Design review of a minibinder against an Alteribacter C1q domain-containing protein

The target was a C1q domain-containing protein from Alteribacter, with this sequence: MGILMMPVYGSMTSTPNLEVDVDTDDNVDFTVEGPAQGVVLNTADDSITIETQGVYTVTFSTVALIFNNAESTDLTFNISINGSSVTLSQVRSSPFGEDSPEDSIRTTISRVDHFFLNEGDVIRVLCTSATDNAFYVNASLTVTKVGF

Starting binder: NNPFAHLSEPAQRKARRRERRIARLVRKAQRARKAQLRLMAQPGPSGATRRRARRNSHFYLFNLRVLRAERAQ

This is the structural model for those sequences.
Amino acid sequence: MGILMMPVYGSMTSTPNLEVDVDTDDNVDFTVEGPAQGVVLNTADDSITIETQGVYTVTFSTVALIFNNAESTDLTFNISINGSSVTLSQVRSSPFGEDSPEDSIRTTISRVDHFFLNEGDVIRVLCTSATDNAFYVNASLTVTKVGF
Amino acid sequence: NNPFAHLSEPAQRKARRRERRIARLVRKAQRARKAQLRLMAQPGPSGATRRRARRNSHFYLFNLRVLRAERAQ
Repeated sequence: MGILMMPVYGSMTSTPNLEVDVDTDDNVDFTVEGPAQGVVLNTADDSITIETQGVYTVTFSTVALIFNNAESTDLTFNISINGSSVTLSQVRSSPFGEDSPEDSIRTTISRVDHFFLNEGDVIRVLCTSATDNAFYVNASLTVTKVGF
Repeated sequence: NNPFAHLSEPAQRKARRRERRIARLVRKAQRARKAQLRLMAQPGPSGATRRRARRNSHFYLFNLRVLRAERAQ
């Protein structure tokens, strides 16, 4: 007799192709729900809520668009669990130097992590550092339960 | 006076965040234009000065587009 295990997954994205301004300590603004089973998606709260405990793969990706018009540049994100950033989940774009000849740069930054998550855990993506010249485009957050 | 009183608490928080972002984008656009005008008023700009003026102009126009697109959402 086999055991039938229902897949548990969910995803959200920012508005397609919209360049989004963000401040330090803001959450990424997820406006589009993807397919979901066994988690709760909430675009009003920019969150995915976990319904069953276990090991999850959590994937975040975005394009970082940074203009070369300031002395410093930085765009940094971390996974947030229940409002607290996960220090070891950082993704960052900090193009070097304002003497670079480019007017702006677009780079894709991404991170994949495994976390043990509990029922009721609320997953967001937190901007932990942003200079005034930084935007994100096409942000995507996905969770998939892969273990117990 | 709370213009978002009809929304749920999470939706109110998101709406207020959007308004702060719009206000921030307006300030960024105003600062970029002021900086551009100051650079244009200086005598004989160097190549680096010209590159900065071009970057500021591009940034200013981009911020205005972003501001308008986000308000329309």

All structures and binding effects described here were predicted by computation, and none was measured.

The first step was F62A, at a helix 2 position of the binder that made no steady contact with the target. Predicted binding was improved, and the variant became the template, the best design so far and the basis for further edits. A62 made no steady contact either, so local contacts did not explain the gain. Elsewhere, several salt bridges rearranged, with binder R24 trading target D21 for D26.

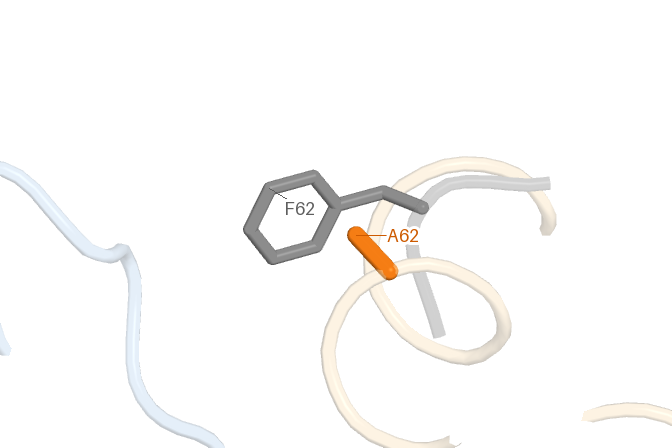
F62A, with no target residue near enough to draw; close-ups show old side chains in gray, new ones in orange and target residues in blue. These views use one predicted model apiece and draw its polar contacts as dashes; the description keeps to bonds found in a majority of the models.

Step two, V66T, changed a helix 2 valine that rested against target L18. The predicted effect was negative, and the variant could not be placed reliably on the target. Threonine is about the size of valine, so the likely cost was a hydroxyl at a hydrophobic contact.

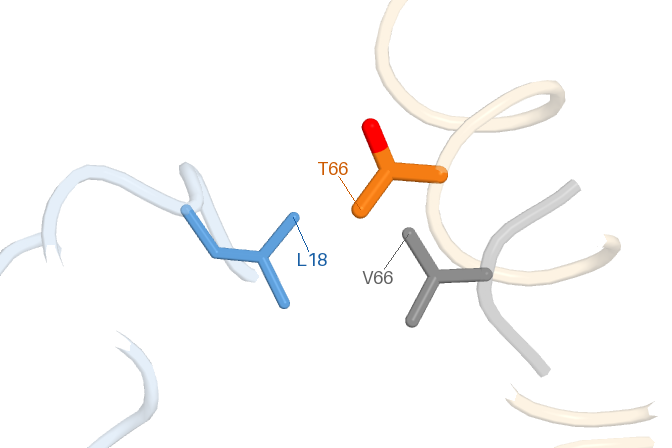
V66T beside target L18.

Step three was N63D. This helix 2 asparagine hydrogen-bonded to the backbone of target E19 and D21 and lay against V20 and D21. Predicted binding was greatly reduced, with no dependable pose. Aspartate's side chain cannot donate hydrogen bonds, and its charge was probably unwelcome between two target acids.

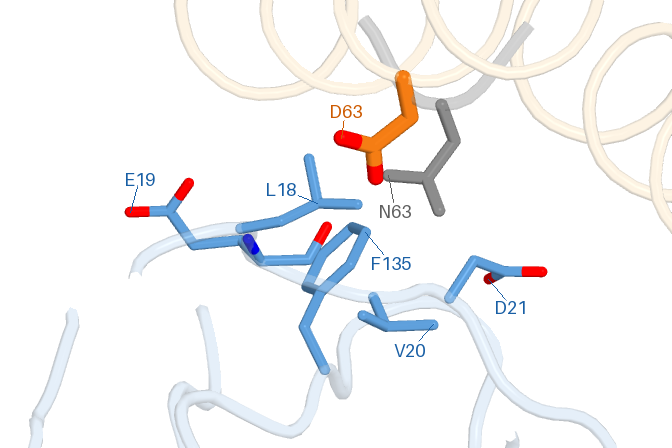
N63D overlaid on the template's pose, with target L18 through D21 and F135.

Step four, N63Y, exchanged the same backbone-binding asparagine for tyrosine. The edit was computed to be strongly unfavorable, and no reliable complex emerged. A bulky ring presumably could not reproduce the small amide's close approach to the target backbone.

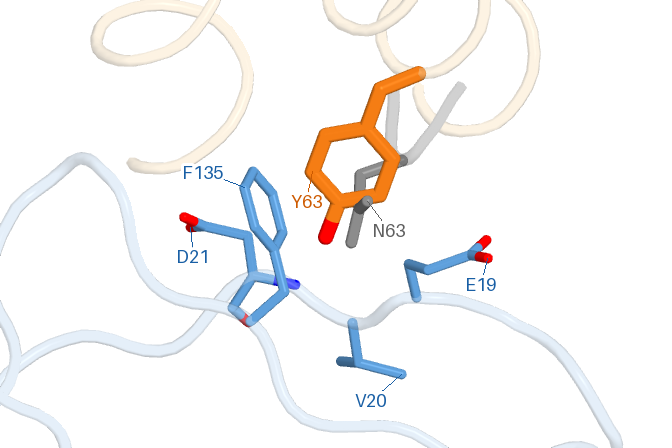
N63Y overlaid on the template's pose, with target E19, V20, D21 and F135.

Step five, K14E, reversed the charge of a helix 1 lysine that formed a salt bridge with target D29, hydrogen-bonded to the T43 backbone and touched A44. The variant was predicted to bind worse. E14 found no steady partner, the pose shifted, and binder R13 and R17 lost their salt bridges to target D45 and D46, respectively. Repulsion from this acidic patch was the likely cause.

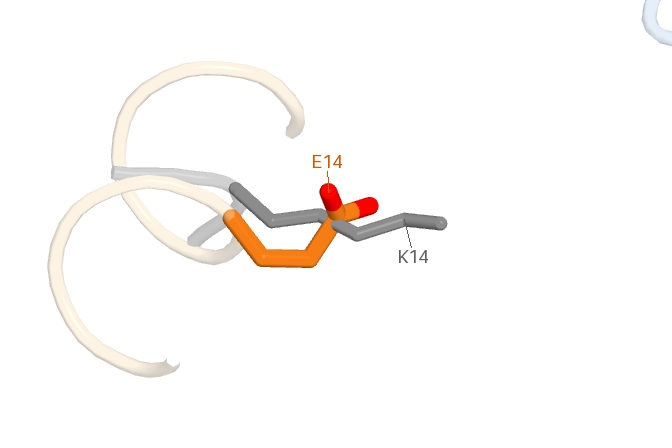
K14E, with the template overlaid on the new pose and no target residue near enough to draw.

In step six, R24H replaced a helix 1 arginine that formed salt bridges with target D23 and D26. Predicted binding was reduced, and the binder's placement became uncertain. Histidine is shorter and mostly neutral, so it probably could not hold both carboxylates.

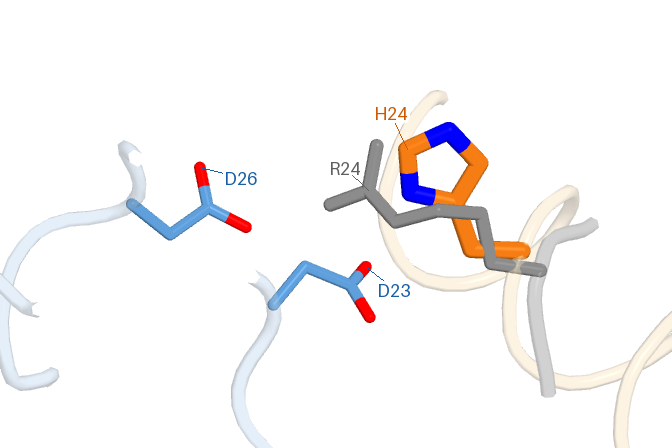
R24H with target D23 and D26.

Step seven, N63A, removed the amide that bonded to the backbone of target E19 and D21. The predicted effect was negative, though less so than with aspartate or tyrosine, and the pose was again unresolved. Together, the three variants suggested that the amide's hydrogen bonds mattered, and that negative charge or bulk added a further penalty.

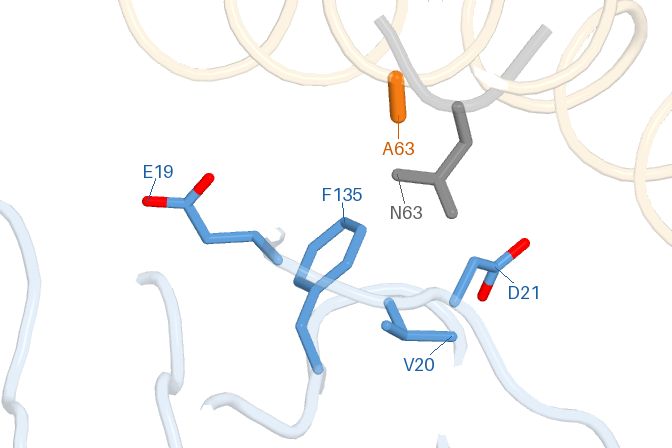
N63A with target E19, V20, D21 and F135.

Step eight, N56D, altered a helix 2 asparagine that leaned on target F67 and hydrogen-bonded to N69. The variant was predicted to bind far worse and had no trustworthy pose. A carboxylate may have been costly to shield from water beside an aromatic ring, especially on so acidic a target.

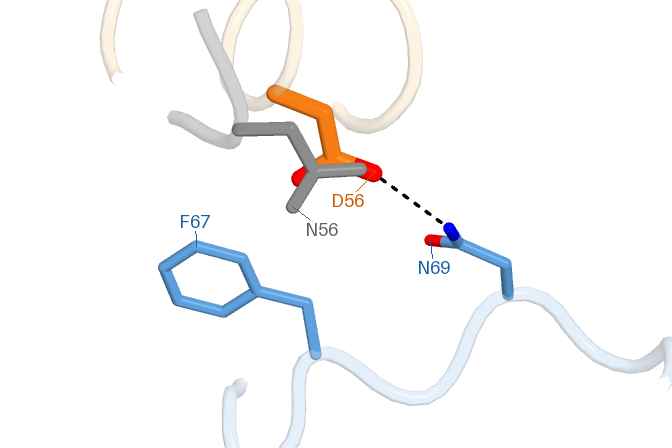
N56D with target F67 and N69.

Step nine was L25I, at a helix 1 leucine that touched target D21. Predicted binding was improved, and the edit joined F62A in the template. I25 touched the same residue, but the pose shifted. Among other changes, binder K14 gained a salt bridge to target D46 and a hydrogen bond to the F30 backbone, while binder R24 lost its bridge to target D26. Isoleucine's different branching may have helped by reseating the helix.

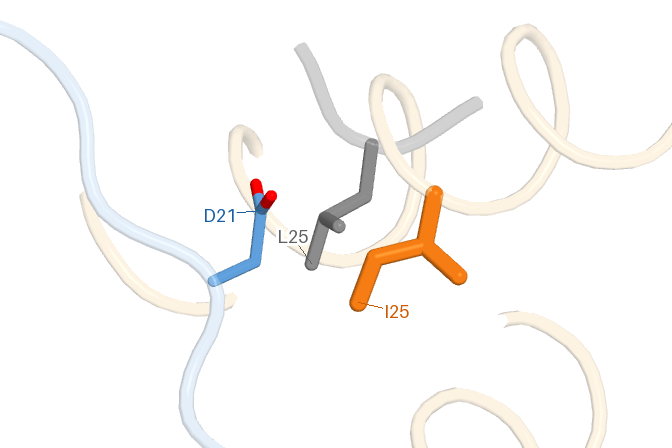
L25I beside target D21.

Step ten, R24N, replaced an arginine that by then formed salt bridges with target D21, D23 and D132 and bonded to the V22 backbone. The predicted effect was strongly negative, leaving no credible pose. As with histidine, a shorter, uncharged side chain seemed unable to serve this cluster of acids.

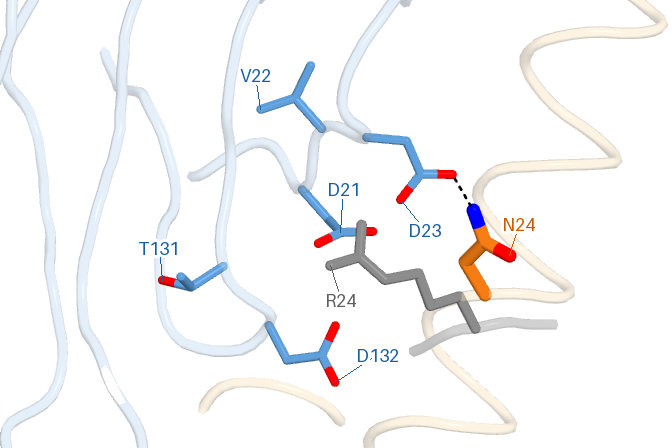
R24N with target D21, V22, D23, T131 and D132.

Step eleven, A62F, restored the original phenylalanine where the template's alanine now touched target F67. Predicted binding was greatly improved, and the edit was kept, leaving L25I as the only difference from the start. The ring settled against target E19, L65, F67 and F135. It had lacked a steady partner in the starting design, so the shift that accompanied L25I had probably brought this largely hydrophobic patch within reach.

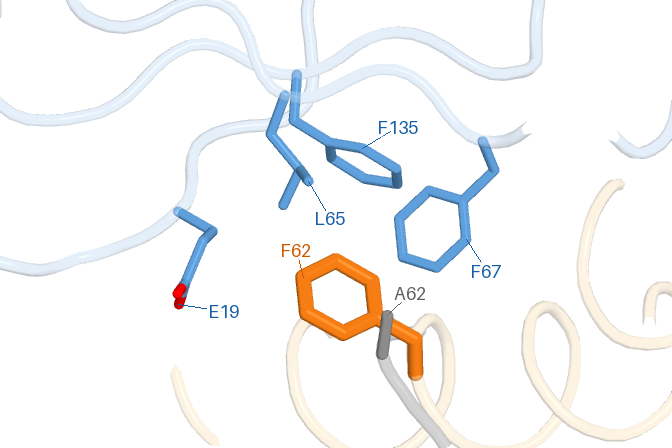
A62F with target E19, L65, F67 and F135.

Step twelve, E70A, trimmed a helix 2 glutamate that only grazed target V20. Predicted binding was essentially unchanged, and the template retained E70. A70 made no lasting contact, and although a few helix 1 contacts rearranged, the position appeared peripheral.

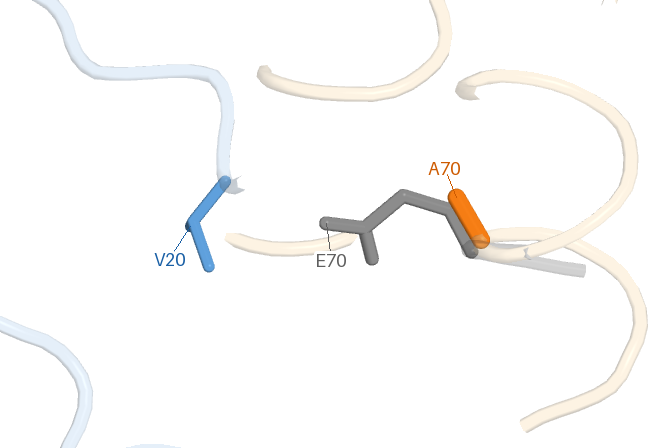
E70A beside target V20.

Step thirteen was R55Y. This helix 2 arginine formed a salt bridge with target D103, bonded to the P101 backbone and lay against N68. The edit was computed to be highly unfavorable, and the binder could not be positioned with confidence. Tyrosine likely lacked the charge and flexibility needed at this acidic loop.

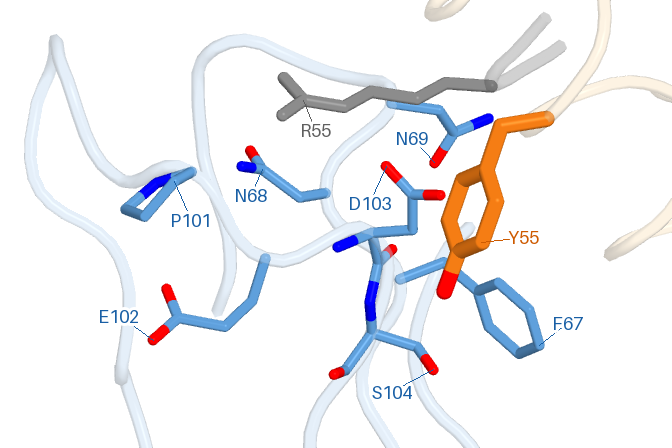
R55Y overlaid on the template's pose, with target F67 through N69 and P101 through S104.

In step fourteen, K28V replaced a helix 1 lysine that paired with target D21 and hydrogen-bonded to the D132 backbone. Predicted binding was sharply reduced, with no settled pose. Valine's side chain can make neither interaction, which probably broke a link to two target loops.

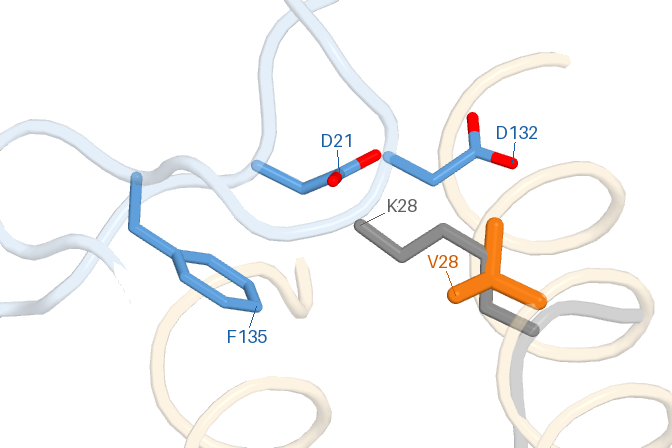
K28V overlaid on the template's pose, with target D21, D132 and F135.

Step fifteen, N56F, changed an asparagine that now only brushed target N69. The variant was predicted to bind better and became the template. F56 packed against target N69. Binder R20 and R24 gained salt bridges to target D26, while R24 let go of target V22 and D132. Set beside N56D on an earlier template, this suggested that the site preferred a neutral packing surface to a negative charge.

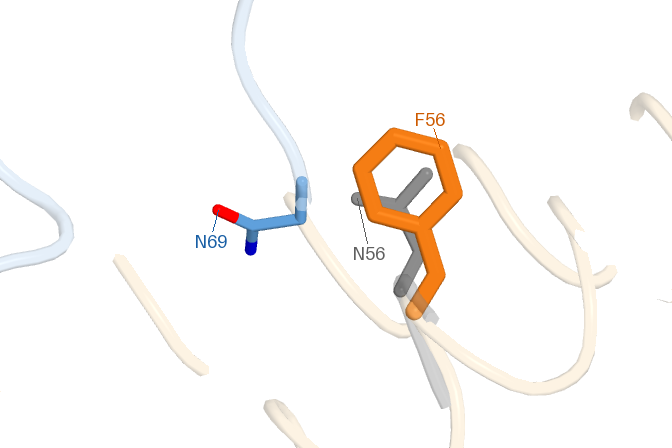
N56F beside target N69.

Step sixteen, R65V, replaced a helix 2 arginine that formed a salt bridge with target E19 and also sat near the like-charged target R106. The predicted effect was strongly negative, and no reliable pose was found. Losing the bridge, perhaps along with some helix stability, apparently outweighed any relief from repulsion.

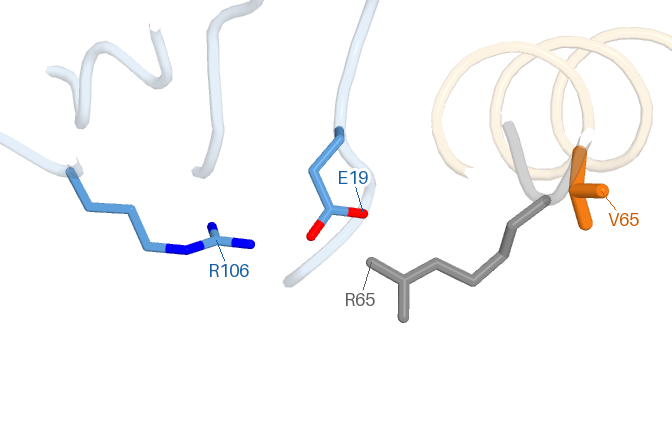
R65V overlaid on the template's pose, with target E19 and R106.

The best design overall carried L25I+N56F. It was predicted to bind far better than the starting binder, with a confidently modelled interface. Its sequence was: NNPFAHLSEPAQRKARRRERRIARIVRKAQRARKAQLRLMAQPGPSGATRRRARRFSHFYLFNLRVLRAERAQ

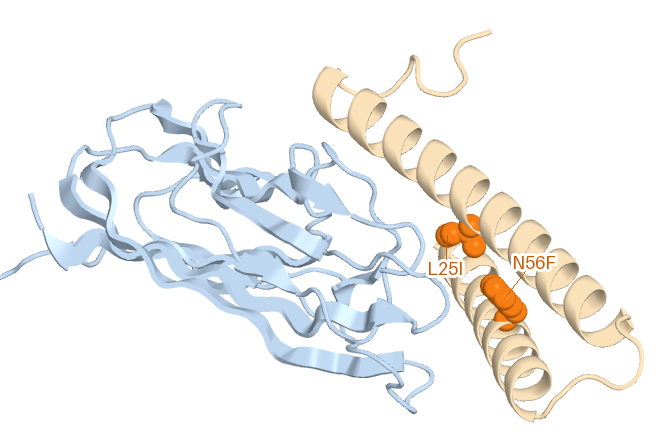
The final complex, with the target in pale blue, the binder in pale orange and the changed side chains I25 and F56 as orange spheres.

The predictions favored a binder that met the target's acidic loops with long, positively charged side chains. On helix 1, K14 paired with target D29 and D46, R24 with target D21, D23 and D26, and K28 with target D21. On helix 2, R55 paired with target D103 and R65 with target E19. Every replacement tried at these five positions reduced predicted binding. Binder R13, R17, R20, R21 and R31 added further salt bridges but were never edited.

They also favored aromatic rings on helix 2, with F62 on target L65, F67 and F135, the untested binder F59 alongside it, and F56 on target N69. Isoleucine was preferred at binder position 25, apparently for the pose it produced. Asparagine was preferred at binder position 63, although it was tested only on an earlier template and was not among the final contacts. The predictions argued against acids at binder positions 14, 56 and 63, a polar threonine at 66, and trading the tested salt bridges for neutral side chains. Position 62 suggested that a side chain idle in one pose deserved another look once the pose moved.